The target was a four-helix bundle protein from the Patescibacteria group.

Target sequence: MQSFKELIVWQRAMELVREVYKASAKLPNTEMYGLTNQMRRCAVSIPSNIAEGRKRGTQRDFTQFLRIADGSAAELETQILLACDLYQVKEFERSKELLSEVQKMLGAIIRTFSLQAASYKLPARKKQHA

Starting minibinder sequence: DSDDDYYDMIGIAAVLFINVQERAEEGESEELERLERRIRRLRRLLAGRVKDDPEFMRALRRELRAIAREMGLEELLNQ

Computed backbone of the complex, before any changes:
Amino acid sequence: MQSFKELIVWQRAMELVREVYKASAKLPNTEMYGLTNQMRRCAVSIPSNIAEGRKRGTQRDFTQFLRIADGSAAELETQILLACDLYQVKEFERSKELLSEVQKMLGAIIRTFSLQAASYKLPARKKQHA
Amino acid sequence: DSDDDYYDMIGIAAVLFINVQERAEEGESEELERLERRIRRLRRLLAGRVKDDPEFMRALRRELRAIAREMGLEELLNQ
């Protein structure tokens, strides 16, 4: 059963990486080792952590890696906003759309695992005989 | 909004996917065979669908609820 490549969030994160590489190529060459490099590193981190979390251990481990991916998504969001503000580039619109989708999916997955964990801790979750 | 519903359902699908996979690591059973058939239907639904289609959203919810009920995880659909 191949798990992480079948996850839509991973597929969207891979699309996001491709779009960030395309859009960041429009930034000035003076940013090659600055903002451009940072954006590409953060973008790659997102699907990488989803994949690593899925390959390792428990659902708790997976959730921790998803939170790391979510942190990278927030960092990338800040970097995209900064690039747009500093350079007035419009090439990041598709990246913003994909990033928003990935963030919504990560939040939904993390929240769903939290609900599952909370239900296991509820006392005496028996049928209605009380 | 229907956008938020779609992403919520995608999140629930991912979690159910993982739970079924973990069940499969425990060995085979009649329940597991039914769950795997439902997972295959869910995959086909997700692969071919437009997120803004009301019929798609109804079908998606129906499949997720069926899987969650068989897994004892129906509370995941309470939002």

All structures and binding outcomes described here were predicted by computer rather than measured.

The first design carried p.Gly11Glu, at a glycine in the binder's first helix that grazed target Ala108, Ile109 and Thr112. After this mutation, predicted affinity was far lower, and the starting sequence remained the incumbent, or best design so far. No reliable binding mode emerged, suggesting that a long, charged side chain did not fit.

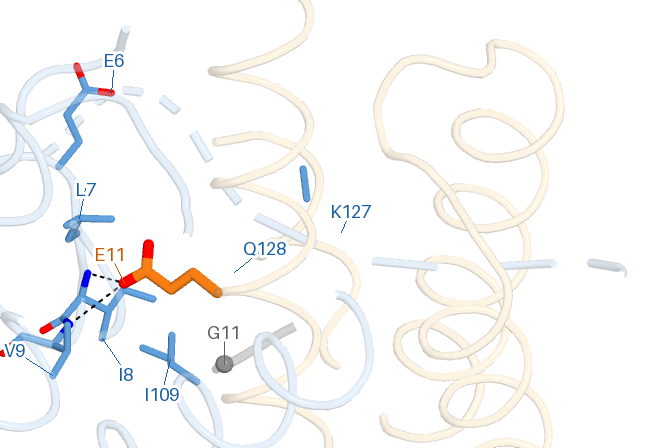
The p.Gly11Glu site, with the old residue in gray, the new in orange, and target residues including Ile8 and Ile109 in blue. Throughout, dashed lines are the polar contacts of just the one model drawn; only those that persist from model to model count as bonds in the text.

In p.Val15Ile, a carbon was added to a first-helix valine resting against target Thr112 and Phe113. The affinity prediction was a decline from the incumbent. Isoleucine kept both contacts, but hydrogen bonds from binder Tyr7 to target Glu101 and binder Asn19 to target Gln59 disappeared, perhaps because the extra bulk nudged the helix.

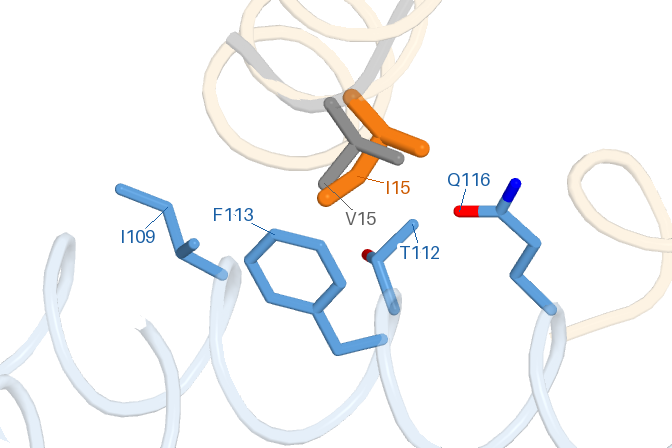
Mutation p.Val15Ile with target Ile109, Thr112, Phe113 and Gln116.

Mutation p.Asp4Gln removed a charge near the binder's amino terminus, where aspartate brushed target Lys104. Placed in the incumbent, it left predicted binding about where it was. Glutamine only skimmed target Arg111, so one marginal contact apparently replaced another.

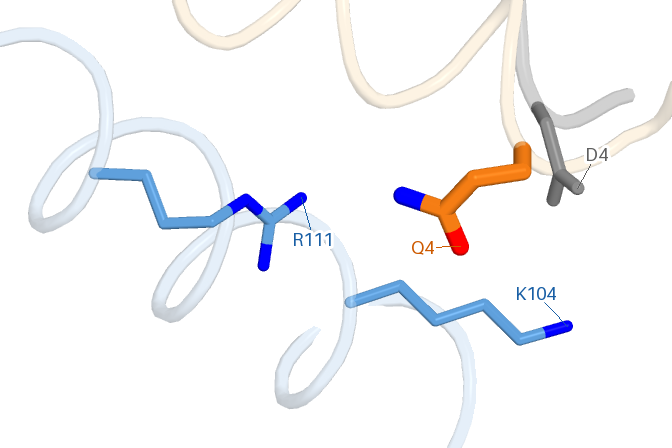
Mutation p.Asp4Gln with target Lys104 and Arg111.

In a binder loop, p.Lys51Arg replaced a lysine that scarcely reached target Glu101. The prediction showed essentially no effect on binding. Arginine found no lasting partner, consistent with a peripheral position.

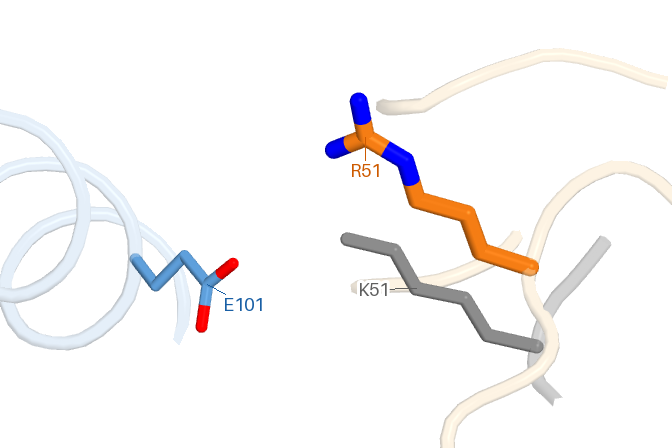
Mutation p.Lys51Arg with target Glu101.

Mutation p.Ile12Ser shortened a first-helix residue in glancing contact with target Thr112. With serine in place, modelled binding was weaker than for the incumbent. The faint contact persisted, so contacts did not explain the loss; serine's lower helix propensity may have contributed.

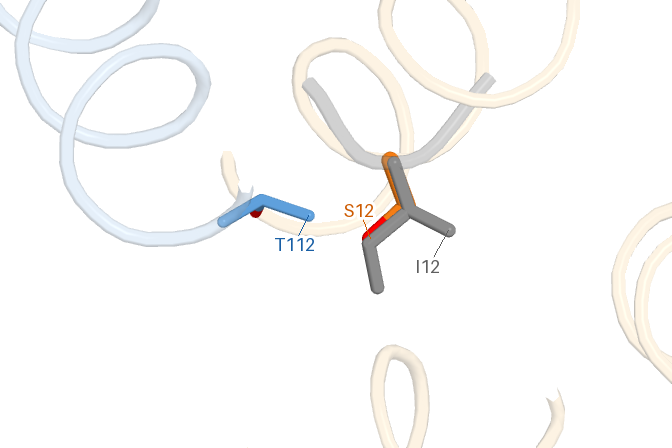
Mutation p.Ile12Ser with target Thr112.

Mutation p.Asp4Glu lengthened the binder aspartate that brushed target Lys104, preserving its charge. After the exchange, computed affinity was about the same. Glutamate made no stable contact, again suggesting that this position contributed little.

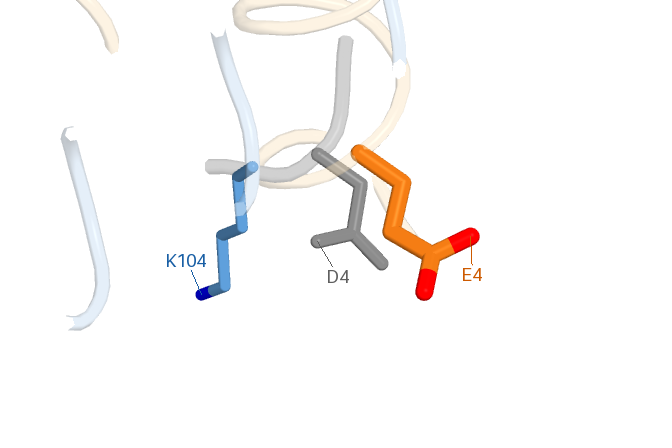
Mutation p.Asp4Glu with target Lys104.

Mutation p.Ile18Asp put an acid where a first-helix isoleucine had nestled against target Arg54, Phe62 and Phe113. The affinity prediction showed no real departure from the incumbent. In a shifted pose, aspartate formed a salt bridge with target Arg54 and a hydrogen bond to Gln59 while still touching Phe113. These polar gains plausibly offset the lost packing against target Phe62 and hydrogen bonds lost elsewhere.

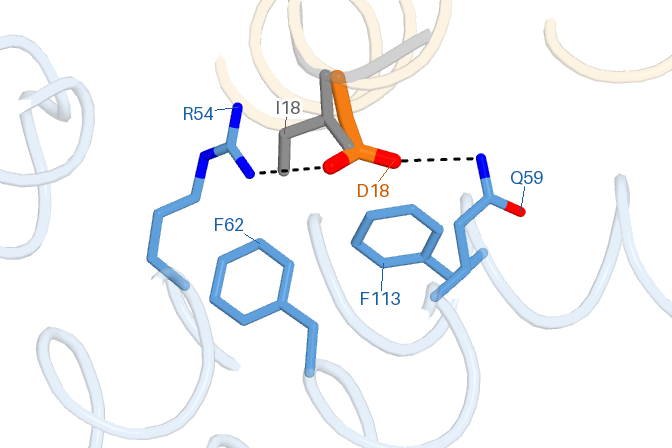
Mutation p.Ile18Asp with target Arg54, Gln59, Phe62 and Phe113.

Mutation p.Gly11Ser added a small side chain where the binder lay close to target Ala108, Ile109 and Thr112. Introduced into the incumbent, it shifted predicted binding unfavorably. Serine pressed against target Ala108 and Ile109 and hydrogen-bonded to the Met105 backbone, but crowding between the helices probably cost more than these contacts returned.

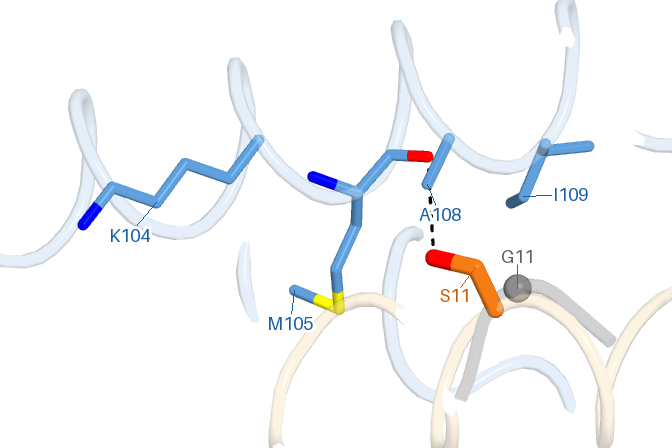
Mutation p.Gly11Ser with target Lys104, Met105, Ala108 and Ile109.

Mutation p.Glu22Asp shortened a first-helix acid that leaned on target Gln59 and hydrogen-bonded to it. The predicted effect on binding was negligible. Aspartate retained the hydrogen bond and gained a salt bridge with target Arg54, possibly compensating for reduced packing.

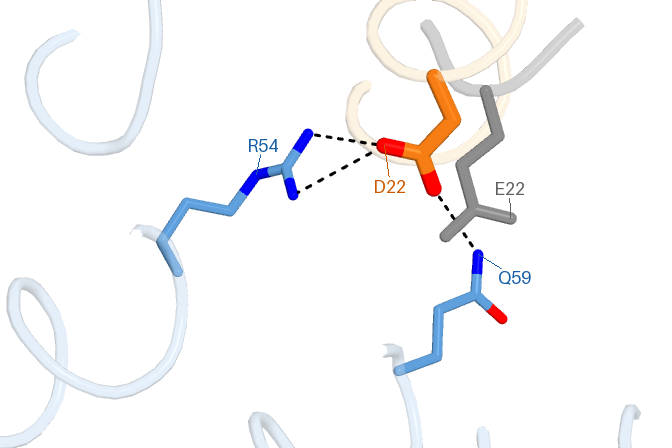
Mutation p.Glu22Asp with target Arg54 and Gln59.

Mutation p.Ile18Val trimmed the binder side chain lying against target Arg54, Phe62 and Phe113. With valine in place, expected binding roughly matched the incumbent's. Valine preserved those contacts and also met target Gln59, so a smaller branched hydrophobe seemed sufficient.

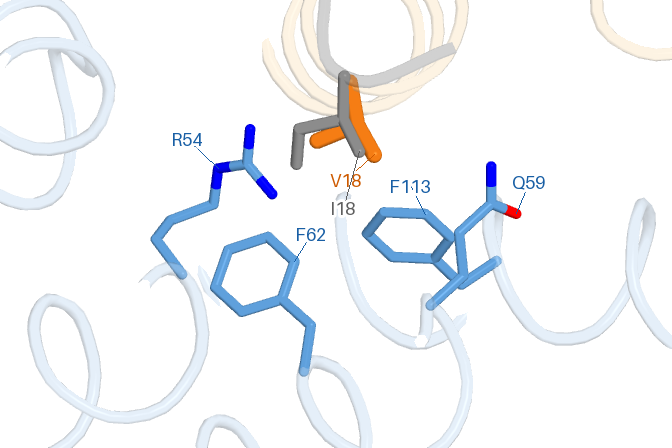
Mutation p.Ile18Val with target Arg54, Gln59, Phe62 and Phe113.

Mutation p.Asp52Asn neutralized a binder loop residue with no persistent target partner. Afterward, predicted affinity was essentially unchanged. Asparagine was equally unengaged, which suggested that this charge mattered little to recognition.

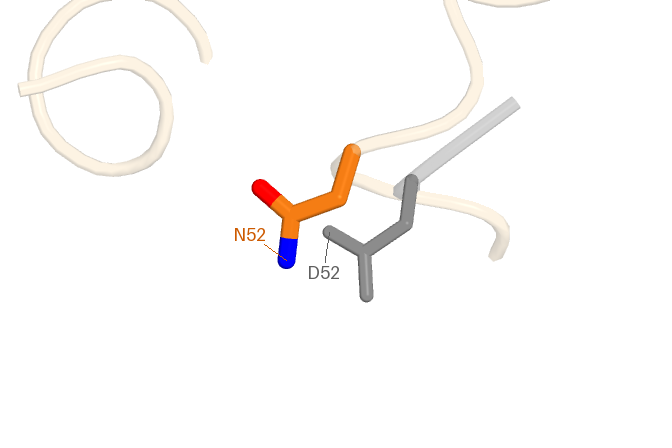
Mutation p.Asp52Asn, with no target residue near enough to draw.

Mutation p.Gly11Tyr placed an aromatic ring at the binder glycine that grazed target Ala108, Ile109 and Thr112. The affinity prediction was a steep decline from the incumbent, and the binder could not be positioned with confidence. Together with glutamate and serine, tyrosine pointed to a steric limit: a small side chain was costly, and large ones much more so.

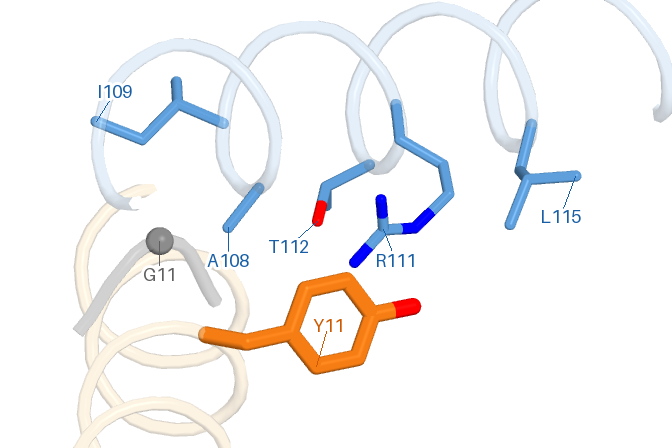
Mutation p.Gly11Tyr with target residues including Ala108, Ile109 and Thr112.

Near the binder's carboxyl terminus, p.Glu75Asn replaced a loop glutamate that lay against target Ser119 and hydrogen-bonded to it. Placed in the incumbent, it left computed binding much as before. Asparagine only brushed target Leu115 and Ser119, implying that the original hydrogen bond was worth little.

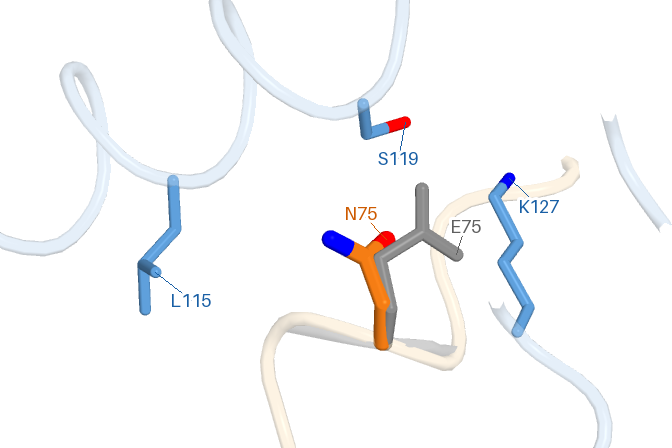
Mutation p.Glu75Asn with target Leu115, Ser119 and Lys127.

Mutation p.Glu75Met exchanged that same partner of target Ser119 for a flexible, nonpolar residue. The prediction was enhanced binding, and this design became the incumbent. Methionine rested on target Ser119 without a hydrogen bond, perhaps preserving contact without the cost of desolvating a charge. Changes elsewhere may also have mattered: binder Arg40 replaced binder Arg43 in a salt bridge with target Glu6, and binder Ala47 met target Ile8.

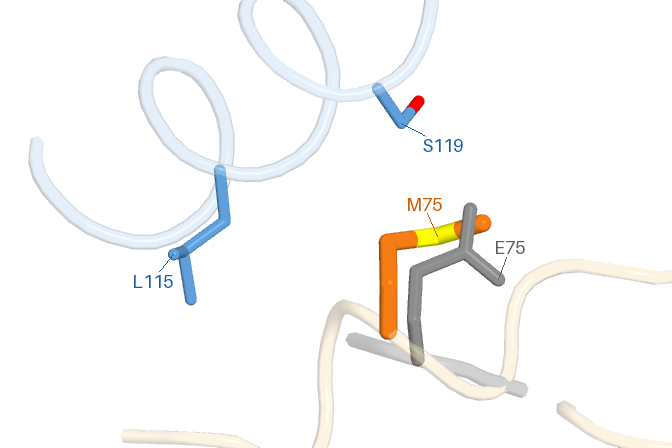
Mutation p.Glu75Met with target Leu115 and Ser119.

In the binder now carrying Met75, p.Asp3Glu extended a first-helix acid that just reached target Lys104. With glutamate in place, predicted binding was about as strong as for the incumbent. A salt bridge to that lysine formed, but probably added little, as is common where water competes for both charges.

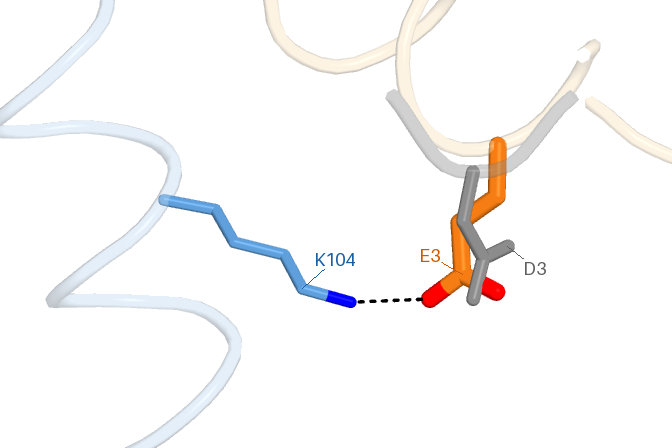
Mutation p.Asp3Glu with target Lys104.

Mutation p.Gln21Tyr replaced a first-helix amide hydrogen-bonded to target Ser3 and Arg54. After this change, modelled affinity was lower. Tyrosine lay instead against target Met1 and Gln2, while binder Phe17 and Arg40 lost their hold on target Glu6. Packing at the target's chain end seemed a poor substitute for the hydrogen bonds.

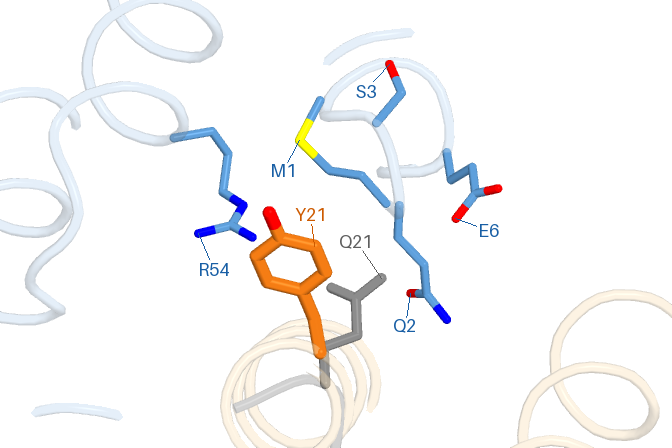
Mutation p.Gln21Tyr with target Met1, Gln2, Ser3, Glu6 and Arg54.

Mutation p.Asp8Phe substituted a hydrophobic ring for the first-helix acid salt-bridged to target Arg111. Predicted affinity fell below the incumbent's. Phenylalanine merely skimmed target Ala108, so the design apparently surrendered a useful charge pair for almost no packing at that site.

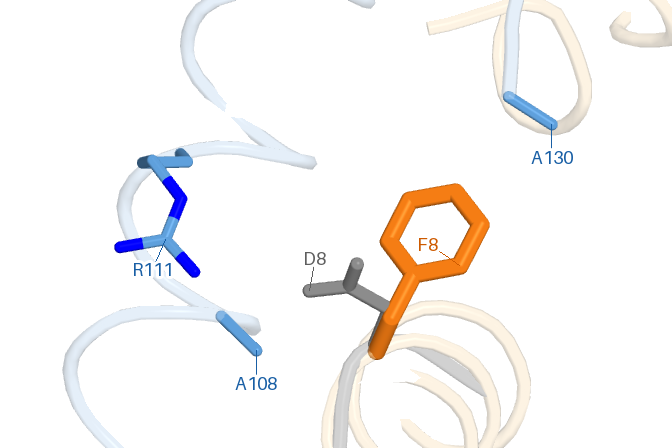
Mutation p.Asp8Phe with target Ala108, Arg111 and Ala130.

In the binder's second helix, p.Arg43Gln replaced an arginine that touched target Leu7 and hydrogen-bonded to the backbone of target Glu6. Added to the incumbent, it shifted predicted binding favorably and was carried forward with p.Glu75Met. Glutamine made only light contact with target Glu6, Leu7 and Ile8, while binder Arg40 gained packing against that glutamate. Removing a bulky neighbor of like charge may have let Arg40 settle, though the contacts alone did not establish this.

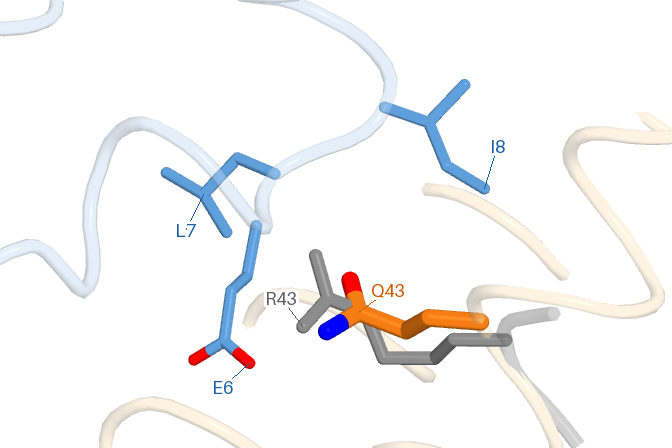
Mutation p.Arg43Gln with target Glu6, Leu7 and Ile8.

Mutation p.Gln21Glu introduced an acid in place of the binder amide, which in this incumbent hydrogen-bonded to target Arg54. With glutamate present, expected binding was about the same, and the incumbent stood. The new residue formed a salt bridge with target Arg54 and a hydrogen bond to target Ser3. Unlike tyrosine, it apparently preserved glutamine's shape and polar role.

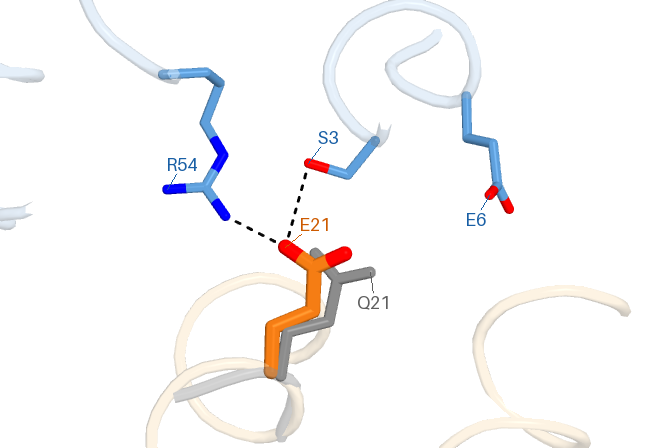
Mutation p.Gln21Glu with target Ser3, Glu6 and Arg54.

The best design overall was p.Arg43Gln + p.Glu75Met. Its predicted binding was far better than that of the starting sequence, and its interface was modelled with confidence.

Final sequence: DSDDDYYDMIGIAAVLFINVQERAEEGESEELERLERRIRRLQRLLAGRVKDDPEFMRALRRELRAIAREMGLEMLLNQ

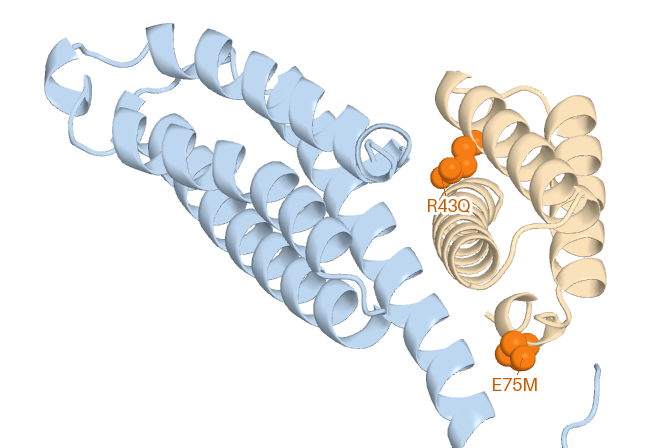
The final complex, with the target in pale blue, the binder in pale orange, and binder side chains Gln43 and Met75 as orange spheres.

The predictions favored a binder whose first helix lay close against the target, with glycine at position 11. In the final model, binder Tyr7, Ile10, Ala14, Val15 and Ile18 covered a largely nonpolar surface including target Ile8, Phe62, Met105, Ile109 and Phe113, although binder positions 7, 10 and 14 were never varied. Valine was preferred to isoleucine at binder position 15, and isoleucine to serine at 12, whereas 18 accepted a branched hydrophobe or an aspartate paired with target Arg54.

Around this core, the predictions favored an acid at binder position 8 facing target Arg111, glutamine or glutamate at 21 facing target Arg54, and either acid at 22 facing target Gln59. The computed gains came from the binder's edges, with methionine at 75 and glutamine at 43. The changes to avoid for predicted binding were adding a side chain at binder position 11, above all a large one, and trading the polar partners at 8 and 21 for aromatic rings.